The target is a FERM domain-containing protein, and the chain shown may be one domain of it. FERM domains are best known for linking membrane proteins to the cytoskeleton. The binder is a nanobody, a single antibody domain that reaches its target mainly through three loops, CDR1, CDR2 and CDR3.

Target sequence: MTRTETLRVQRYLREKFGNEDFNVKERRPSDGTAEVLLDDEFIGVVYRDEDDGEVSFAFHMTILDMDLPSTS

Starting nanobody sequence: EVQLVESGGGVVQPGGSLRLSCAASGSTISNSLMAWYRQAPGKQRELVALIFPDGFIKSADSVKGRFTISRVNAKDTVYLQMNSLRPEDTALYYCYMFAFLRGRAEDYWGQGTLVTVSS

Predicted starting complex, target first:
């Protein structure tokens, strides 16, 4: 992902979730991915997808079982 | 220590097929983005295909319809099925793991397996 794309995705996430602590960091522009951090913690990956000339950005968040609240 | 070991490379004729395997040790792959990269002589390393923990796949345009990445989490193994091989697919193929950890992520590289496509 380019720097411009990462900044635009960052702004979108901050506005959509109402949270200025979202940061999107470039990894490798050639692989089309970037890291998403919340409050300096890694929470997922965003990647650029292009299908039939249409560009989209997918956010993949992995939630670890150990981070889930207990159930009764 | 996390290690990635690729296998399945070799010499094949144009139009042929190969299946690459990557076995991970020292960690499970269930919470990891897995990928294959390749590097041809004199060229930069490029992404071939990636697969997310939920099975979502993205492939480079140059290999779409010919190469398929897959994963079997129970075996901690990732595969690359390469069909309709062309001479331009000749490269050293690297397994890549981006492990999702609590609050961080770490990347690991294999040593590579050579694929040669020649008549």
């Amino acid at each position: 992902m380019t720097r411009t794309e990462t900044l635009r995705v960052q702004r979108y996430l901050r506005e959509k979730f109402g949270n200025e602590d979202f940061n999107v960091k470039e990894r490798r522009p050639s692989d089309g991915t970037a890291e998403v951090l919340l409050d300096d913690e890694f929470i997922g990956v965003v990647y650029r997808d292009e299908d039939d000339g249409e560009v989209s950005f997918a956010f993949h968040m992995t939630i670890l079982d150990m981070d889930l609240p207990s159930t009764s | 220590e996390v290690q990635l070991v690729e296998s399945g490379g070799g010499v094949v004729q144009p139009g042929g097929s190969l299946r690459l395997s990557c076995a991970a040790s020292g960690s499970t792959i269930s919470n990891s983005l897995m990928a294959w990269y390749r590097q041809a002589p004199g060229k930069q390393r490029e992404l071939v295909a990636l697969i997310f923990p939920d099975g979502f796949i993205k492939s480079a345009d140059s290999v779409k319809g010919r190469f398929t990445i897959s994963r079997v989490n129970a075996k901690d193994t990732v595969y690359l099925q390469m069909n309709s091989l062309r001479p331009e697919d000749t490269a050293l193929y690297y397994c890549y793991m981006f492990a999702f950890l609590r609050g961080r992520a770490e990347d690991y590289w294999g040593q590579g397996t050579l694929v040669t496509v020649s008549s």

Both chains are numbered sequentially, so nanobody positions do not follow an antibody numbering scheme.

The site on the target mixes charge with greasy patches. Its strands supply T33, E35, E41, F42, V45, Y47, R48, D49 and H60, its loops supply R27, R28, S30, D31, G32, T62 and L64, and a helix adds M66 and D67. In the starting model, the binder's CDR2 lies over the target's Y47, D49 and H60, while its CDR3 runs along F42 and reaches R27 at one side and D67 at another.

The structures here are models, and every outcome is a prediction drawn from a computed score of the interface, not a laboratory measurement.

## Variant 1: K58N + R104V

K58, in the binder's CDR2, forms a salt bridge with the target's D49. R104, in CDR3, makes only light contact with the target's F42. The mutations replace both positive side chains with uncharged ones.

The pair is predicted to be damaging, so the starting design remains the current lead. The model gives no reliable placement for N58 or V104. Losing positive charge opposite D49 is a plausible reason, but the two mutations are not separated.

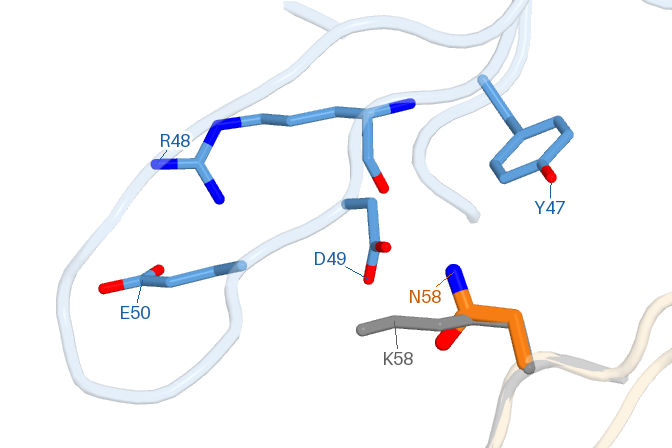
K58N laid onto the earlier design's pose, with the old side chain in gray, the new one in orange and the target's Y47, R48, D49 and E50 in blue. Each close-up shows one of several predicted models, with close polar atoms joined by dashes; a bond that most other predictions lack is treated as absent in the text.

## Variant 2: K58R + F98G

This variant again changes K58, the partner of the target's D49, this time keeping the positive charge. It also changes F98, a CDR3 aromatic that rests against the target's R27, E35, F42 and V45, to glycine, which has no side chain.

The combination is predicted to destabilize the complex, and the current lead stands. Neither new residue can be placed with confidence. Removing the whole F98 ring probably costs contact with the target, though K58R could also contribute.

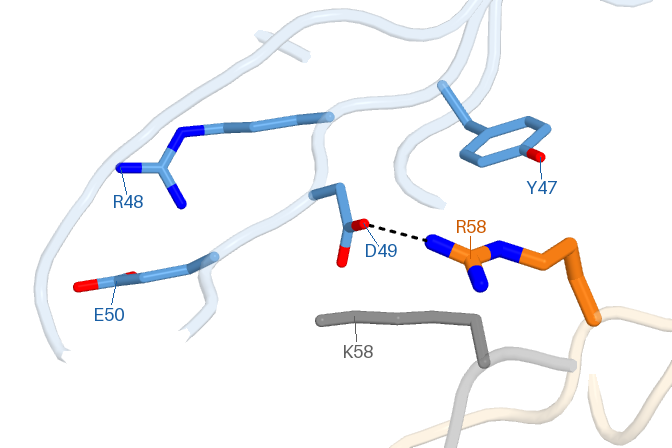
Close-up of K58R with the target's Y47, R48, D49 and E50.

## Variant 3: R104E

R104 is tested alone here. Its only recorded contact is the slight one with the target's F42, and the mutation turns its positive charge into a negative one.

R104E is predicted to be damaging, and is not carried forward. No dependable new contact can be read from the model. So light a contact does not explain the loss by itself; the reversed charge may matter, since acidic E41 sits beside F42 in the target's sequence.

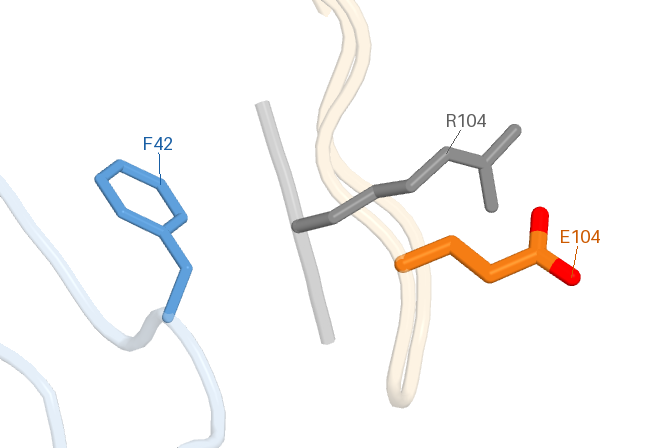
Close-up of R104E with the target's F42.

## Variant 4: F98L + A105S

F98 covers the target's R27, E35, F42 and V45, and A105, also in CDR3, sits against F42. The mutations swap the aromatic ring for a smaller greasy side chain and give the alanine position a hydroxyl.

The pair is predicted to be tolerated, with no real change in either direction, so the current lead is kept. L98 still reaches the same four target residues, but only lightly. S105 stays on F42 and gains a hydrogen bond to the target's E35, while the binder's Y96 now also rests on R27. These gains may offset the thinner contact from L98.

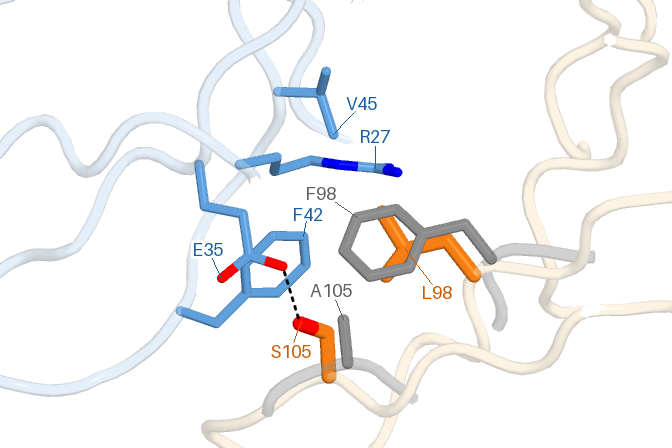
Close-up of F98L and A105S with the target's R27, E35, F42 and V45.

## Variant 5: A105G

Here A105 changes by itself, losing the small methyl group that touches the target's F42.

The mutation is predicted to be tolerated, leaving the complex about as stable as before, and the lead does not change. G105 keeps a faint contact with F42. An alanine side chain is so small that removing it probably gives up little.

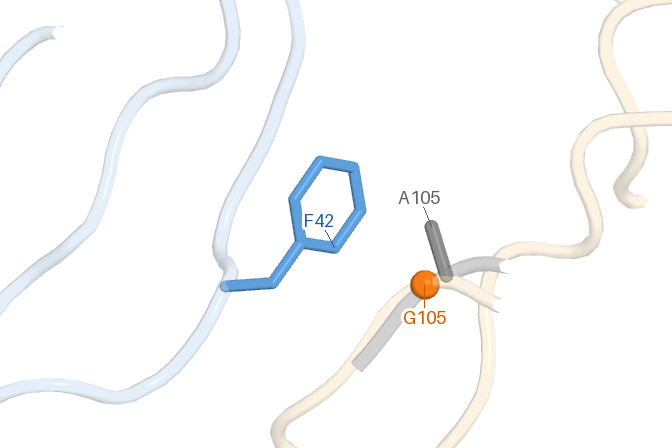
Close-up of A105G with the target's F42.

## Variant 6: D107Y

D107 lies near the end of CDR3, where it makes a light contact with the target's R27. The mutation trades its negative charge for a large, neutral aromatic.

D107Y is predicted to destabilize the complex, and the current lead is unchanged. The new tyrosine has no trustworthy position in the model. The likely reason is charge: an acid suits a neighboring arginine, and tyrosine does not replace that attraction.

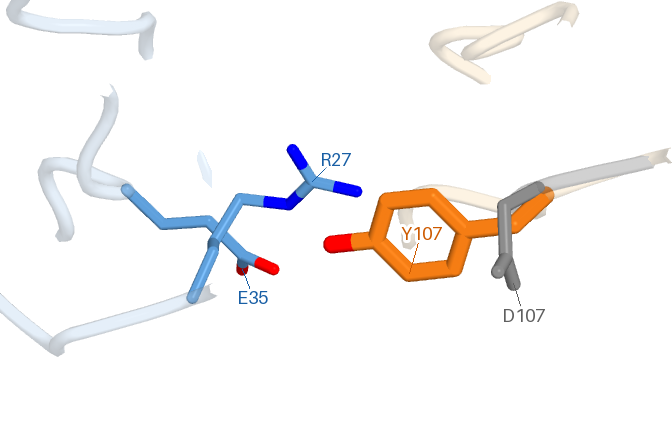
D107Y laid onto the earlier design's pose, with the target's R27 and E35.

## Variant 7: F52P + F56Y

Both mutations fall on CDR2 aromatics. F52 lies against the target's V45, Y47 and H60, and F56 against Y47. The first becomes proline, the second gains a hydroxyl.

Together they are predicted to be damaging, and the lead stays as it was. Contacts for P52 and Y56 cannot be read with confidence. Proline is smaller and more rigid than phenylalanine, so F52P is the more drastic change, but this variant alone cannot assign the blame.

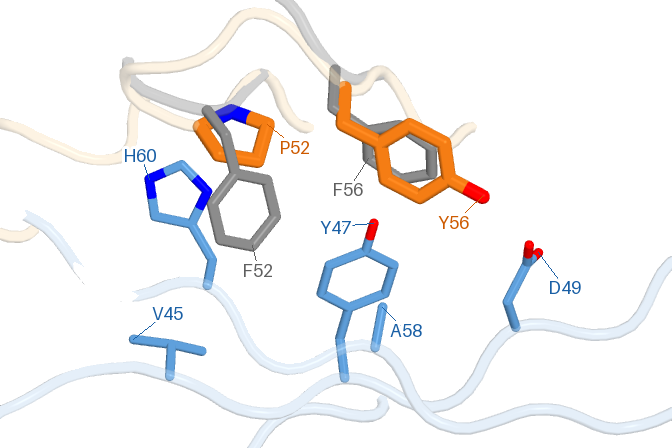
F52P and F56Y laid onto the earlier design's pose, with the target's V45, Y47, D49, A58 and H60.

## Variant 8: L101P

L101 sits in the middle of CDR3 and only grazes the target's L64. The mutation puts a proline there.

This variant is predicted to be damaging, so L101 is retained. The model does not settle on a clear interface. With so little contact to lose, the effect may come from the loop itself, because proline restricts the backbone.

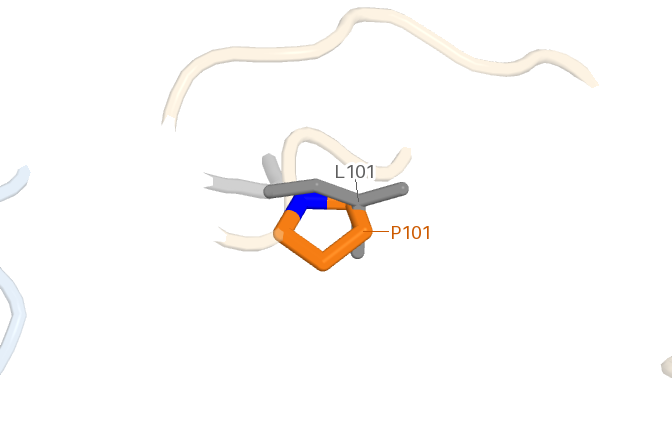
L101P laid onto the earlier design's pose, where no target residue is close enough to be drawn.

## Variant 9: L101V + A105I

L101, with its slight contact to the target's L64, becomes a shorter greasy residue. A105, which sits against the target's F42, becomes a much bulkier one.

The pair is predicted to destabilize the complex, and neither mutation is kept. No new contact is clear enough to interpret. Isoleucine may be too large for the space beside F42, although L101V could equally be involved.

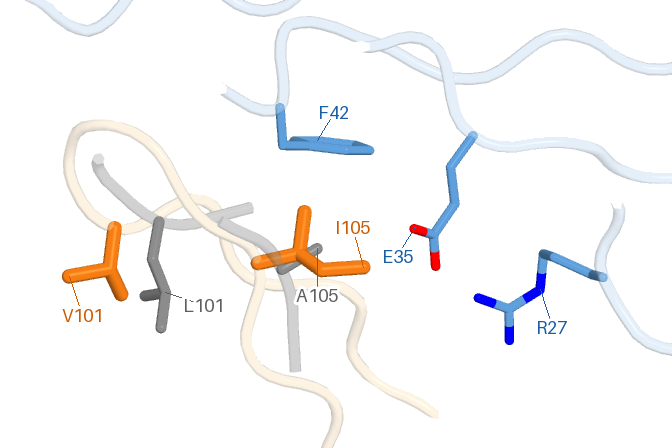
Close-up of A105I and L101V with the target's R27, E35 and F42.

## Variant 10: F52Y + P53S

F52 covers the target's V45, Y47 and H60, and its CDR2 neighbor P53 lightly meets H60 and T62. The mutations add a hydroxyl to the ring at 52 and replace the proline with a small, flexible polar residue.

The combination is predicted to be damaging, and the starting design is still the current lead. Y52 and S53 lack a reliable placement. Losing the rigid proline is one possible cause, but F52Y is changed at the same time.

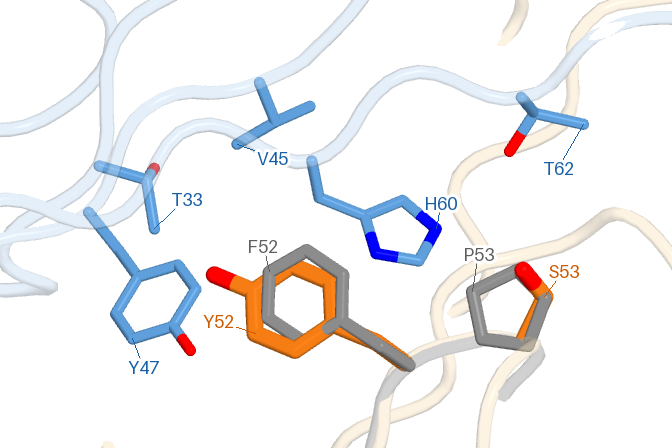
F52Y and P53S laid onto the earlier design's pose, with the target's T33, V45, Y47, H60 and T62.

## Variant 11: N31L + F100N

N31, in CDR1, rests on the target's L64. F100, in CDR3, sits against F42, V45 and T62. One mutation turns a polar residue greasy, and the other turns an aromatic polar.

The pair is predicted to be tolerated, roughly level with the lead, which is not replaced. L31 still meets L64, but N100 has no lasting contact with the target. The whole binding pose shifts: the binder's L33 reaches F42 and D54 reaches H60 and T62, while K58 leaves D49, F98 leaves F42, and the backbone hydrogen bond between G103 and F42 disappears. The new contacts may balance the lost ones, so this says little about either mutation in the original pose.

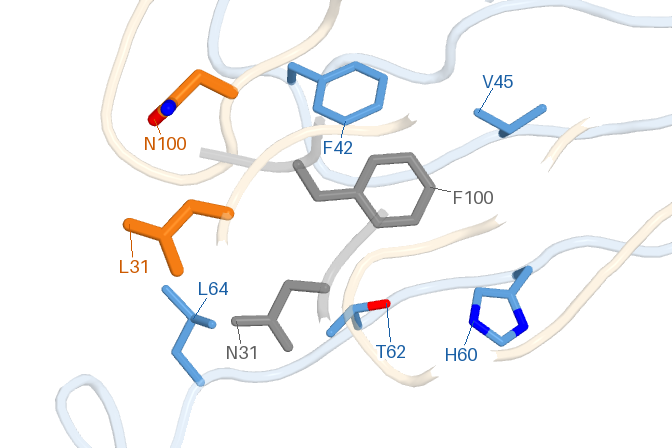
Close-up of F100N and N31L with the target's F42, V45, H60, T62 and L64.

## Variant 12: F52Y + K58R

F52 still lies on the target's V45, Y47 and H60, and K58 still pairs with D49. Both mutations have appeared before, but in different company: F52Y with P53S, and K58R with F98G.

Together they are predicted to be advantageous, a plain gain. The variant becomes the current lead, and Y52 and R58 are carried forward. Y52 hydrogen-bonds to the target's T33 and rests on T33 and Y47. R58 gives up the salt bridge with D49 but hydrogen-bonds to the backbone of R48. The binder's D54 now bonds to Y47 and F56 touches D49, while N31, Y37 and F98 each lose a contact. The added polar bonds may outweigh those losses, but the credit cannot be divided.

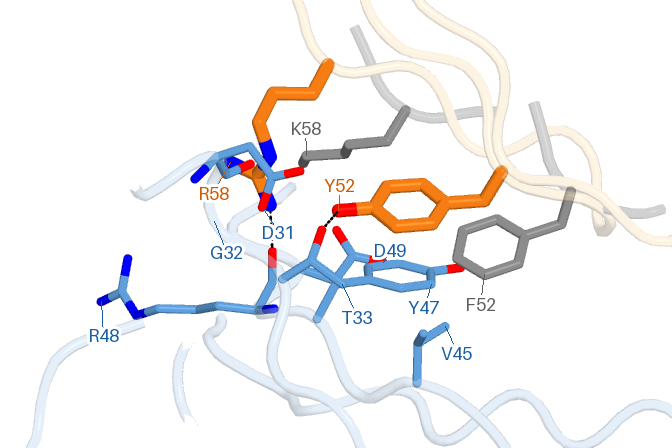
Close-up of F52Y and K58R with the target's D31, G32, T33, V45, Y47, R48 and D49.

## Variant 13: L50Y + Y96F

L50, at the base of CDR2, rests against the target's D31. Y96, in CDR3, hydrogen-bonds to the target's R27. The mutations enlarge the first side chain and strip the hydroxyl from the second.

The pair is predicted to be strongly damaging, and the lead from variant 12 stands. The model offers no firm placement for either residue. Phenylalanine cannot make the side-chain hydrogen bond that tyrosine can, and a bulkier residue at 50 may fit poorly; the two effects are not separated.

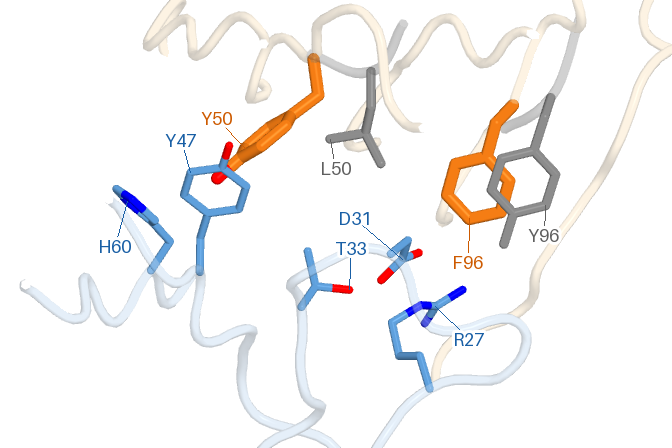
Close-up of L50Y and Y96F with the target's R27, D31, T33, Y47 and H60.

## Variant 14: Y52I + Y96D

Y52 now bonds to the target's T33 and lies on T33 and Y47. Y96 bonds to R27. The mutations put a greasy, non-aromatic side chain at 52 and a negative charge at 96.

The variant is predicted to stabilize the complex, again by a plain margin. It becomes the current lead, with I52 and D96 joining R58. I52 drops T33 but covers Y47 and H60. D96 forms salt bridges with the target's R27 and R28, and the binder's D107 also pairs with R28. Y37 gains hydrogen bonds to R28 and D31. Opposite charges facing the two arginines are a likely reason, though Y52I is not tested apart.

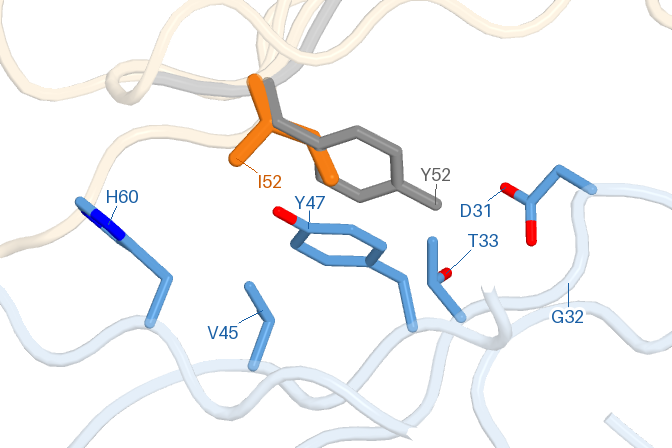
Close-up of Y52I with the target's D31, G32, T33, V45, Y47 and H60.

## Variant 15: R102T

R102, in CDR3, forms a salt bridge with the target's D67 and rests on M66. The mutation replaces it with a short, uncharged side chain that can still hydrogen-bond.

R102T is predicted to be advantageous, another plain gain, and T102 is added to the current lead. It hydrogen-bonds to D67 and lies against it, and the binder's F100 now reaches H60. The smaller side chain may let the loop settle more closely, but the contacts do not fully explain why losing a salt bridge helps.

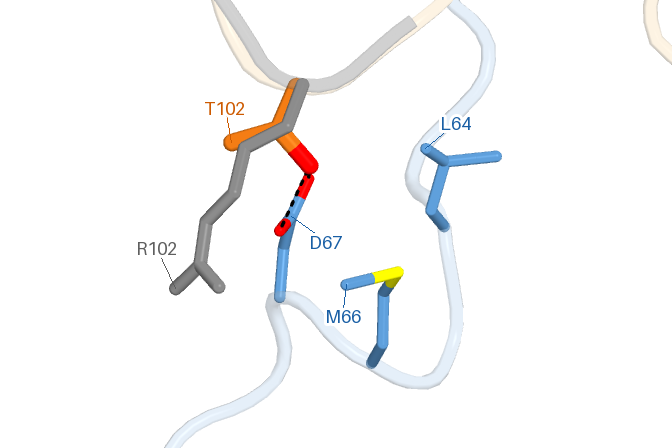
Close-up of R102T with the target's L64, M66 and D67.

## Variant 16: P53Y

P53, in CDR2, rests on the target's H60. The mutation swaps this compact residue for a large aromatic with a hydroxyl.

P53Y is predicted to be severely damaging, and the current lead keeps its proline. Y53 does gain hydrogen bonds to H60 and T62 while staying on H60. Meanwhile the binder's D54 loses its contacts with Y47, and F100 lets go of H60. The added bulk may disturb these neighbors, a cost that the new bonds do not repay.

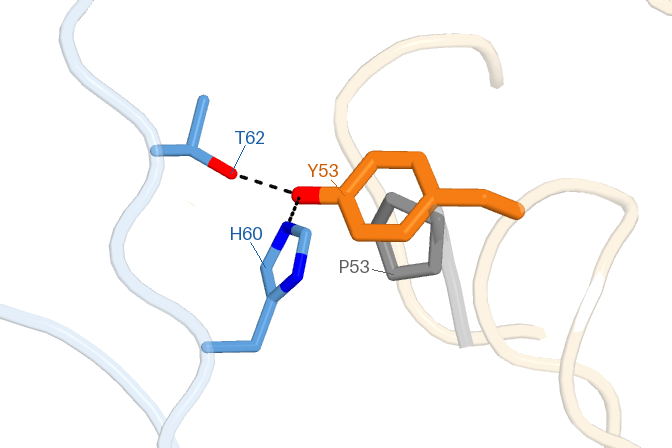
Close-up of P53Y with the target's H60 and T62.

## Variant 17: G103Y + R104K

G103, in CDR3, shares a backbone-to-backbone hydrogen bond with the target's F42, and R104 touches F42 lightly. The mutations place a large side chain at 103 and keep the positive charge at 104.

The pair is predicted to be damaging, so G103 and R104 remain. Y103 keeps the backbone bond and adds contact with the target's E41, and K104 touches F42 much as before. The contacts therefore do not explain the result.

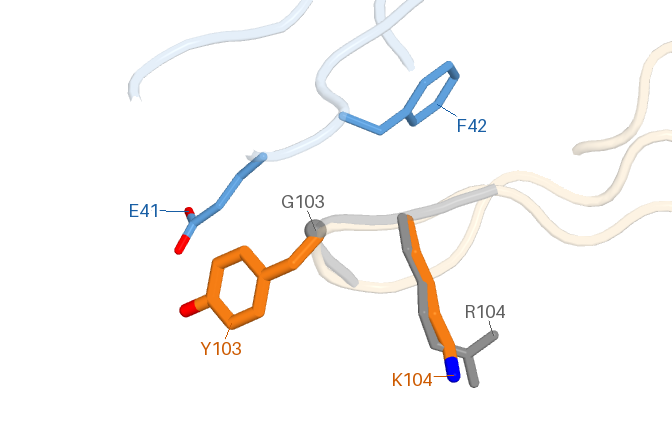
Close-up of G103Y and R104K with the target's E41 and F42.

## Variant 18: F56Y

F56, in CDR2, lies against the target's Y47 and D49. The mutation, seen earlier beside F52P, is now made alone and adds only a hydroxyl.

F56Y is predicted to be tolerated, with little change, and the lead keeps F56. Y56 touches the same two residues. Keeping the aromatic ring probably preserves what matters here.

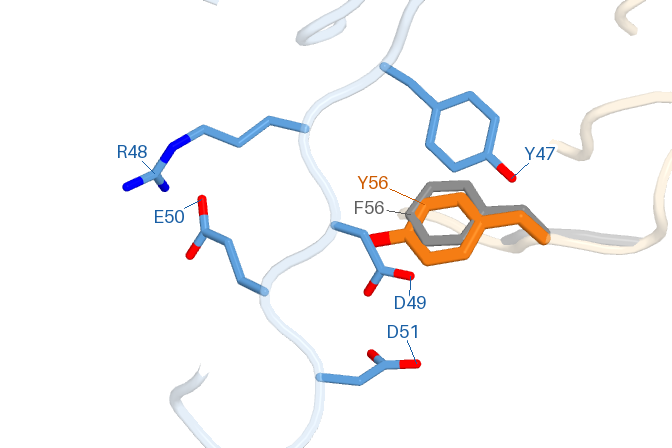
Close-up of F56Y with the target's Y47, R48, D49, E50 and D51.

## The best design

The overall best is variant 15, which carries F52I + K58R + Y96D + R102T relative to the start. It is predicted to be far better than the starting design, with moderate confidence in its modelled interface.

Final nanobody sequence: EVQLVESGGGVVQPGGSLRLSCAASGSTISNSLMAWYRQAPGKQRELVALIIPDGFIRSADSVKGRFTISRVNAKDTVYLQMNSLRPEDTALYYCDMFAFLTGRAEDYWGQGTLVTVSS

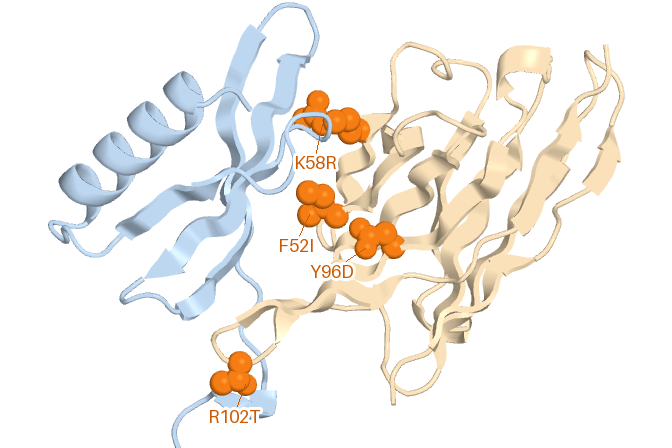
The whole final complex, with the target in pale blue, the binder in pale orange and the side chains that differ from the start as orange spheres.

## What this target wants from a binder

The predictions favor acids facing the target's R27 and R28. D96 and D107 fill this role; D107Y is damaging alone, while the gain with Y96D comes alongside Y52I.

Around the target's Y47, D49 and H60, they favor a well-filled CDR2. Position 52 accepts tyrosine or isoleucine in the improved pairs, and position 56 works with either phenylalanine or tyrosine. P53 is best left alone: tyrosine is strongly damaging there, and serine fails in a pair. Arginine at 58 suits the nearby backbone of D31 and R48, though its one gain is shared with F52Y.

Along the target's F42, CDR3 seems to want greasy cover from F98 and F100, a small residue at 105, and G103 with its backbone bond. Leucine at 98 and asparagine at 100 are tolerated only in pairs, the latter with a shifted pose. Facing D67, a short polar threonine is predicted to do better than arginine.

The changes to avoid are proline at 101, a negative charge at 104, and bulk at 53. Bulk at 50, 103 or 105 is also suspect, but each of those was tried only together with another mutation.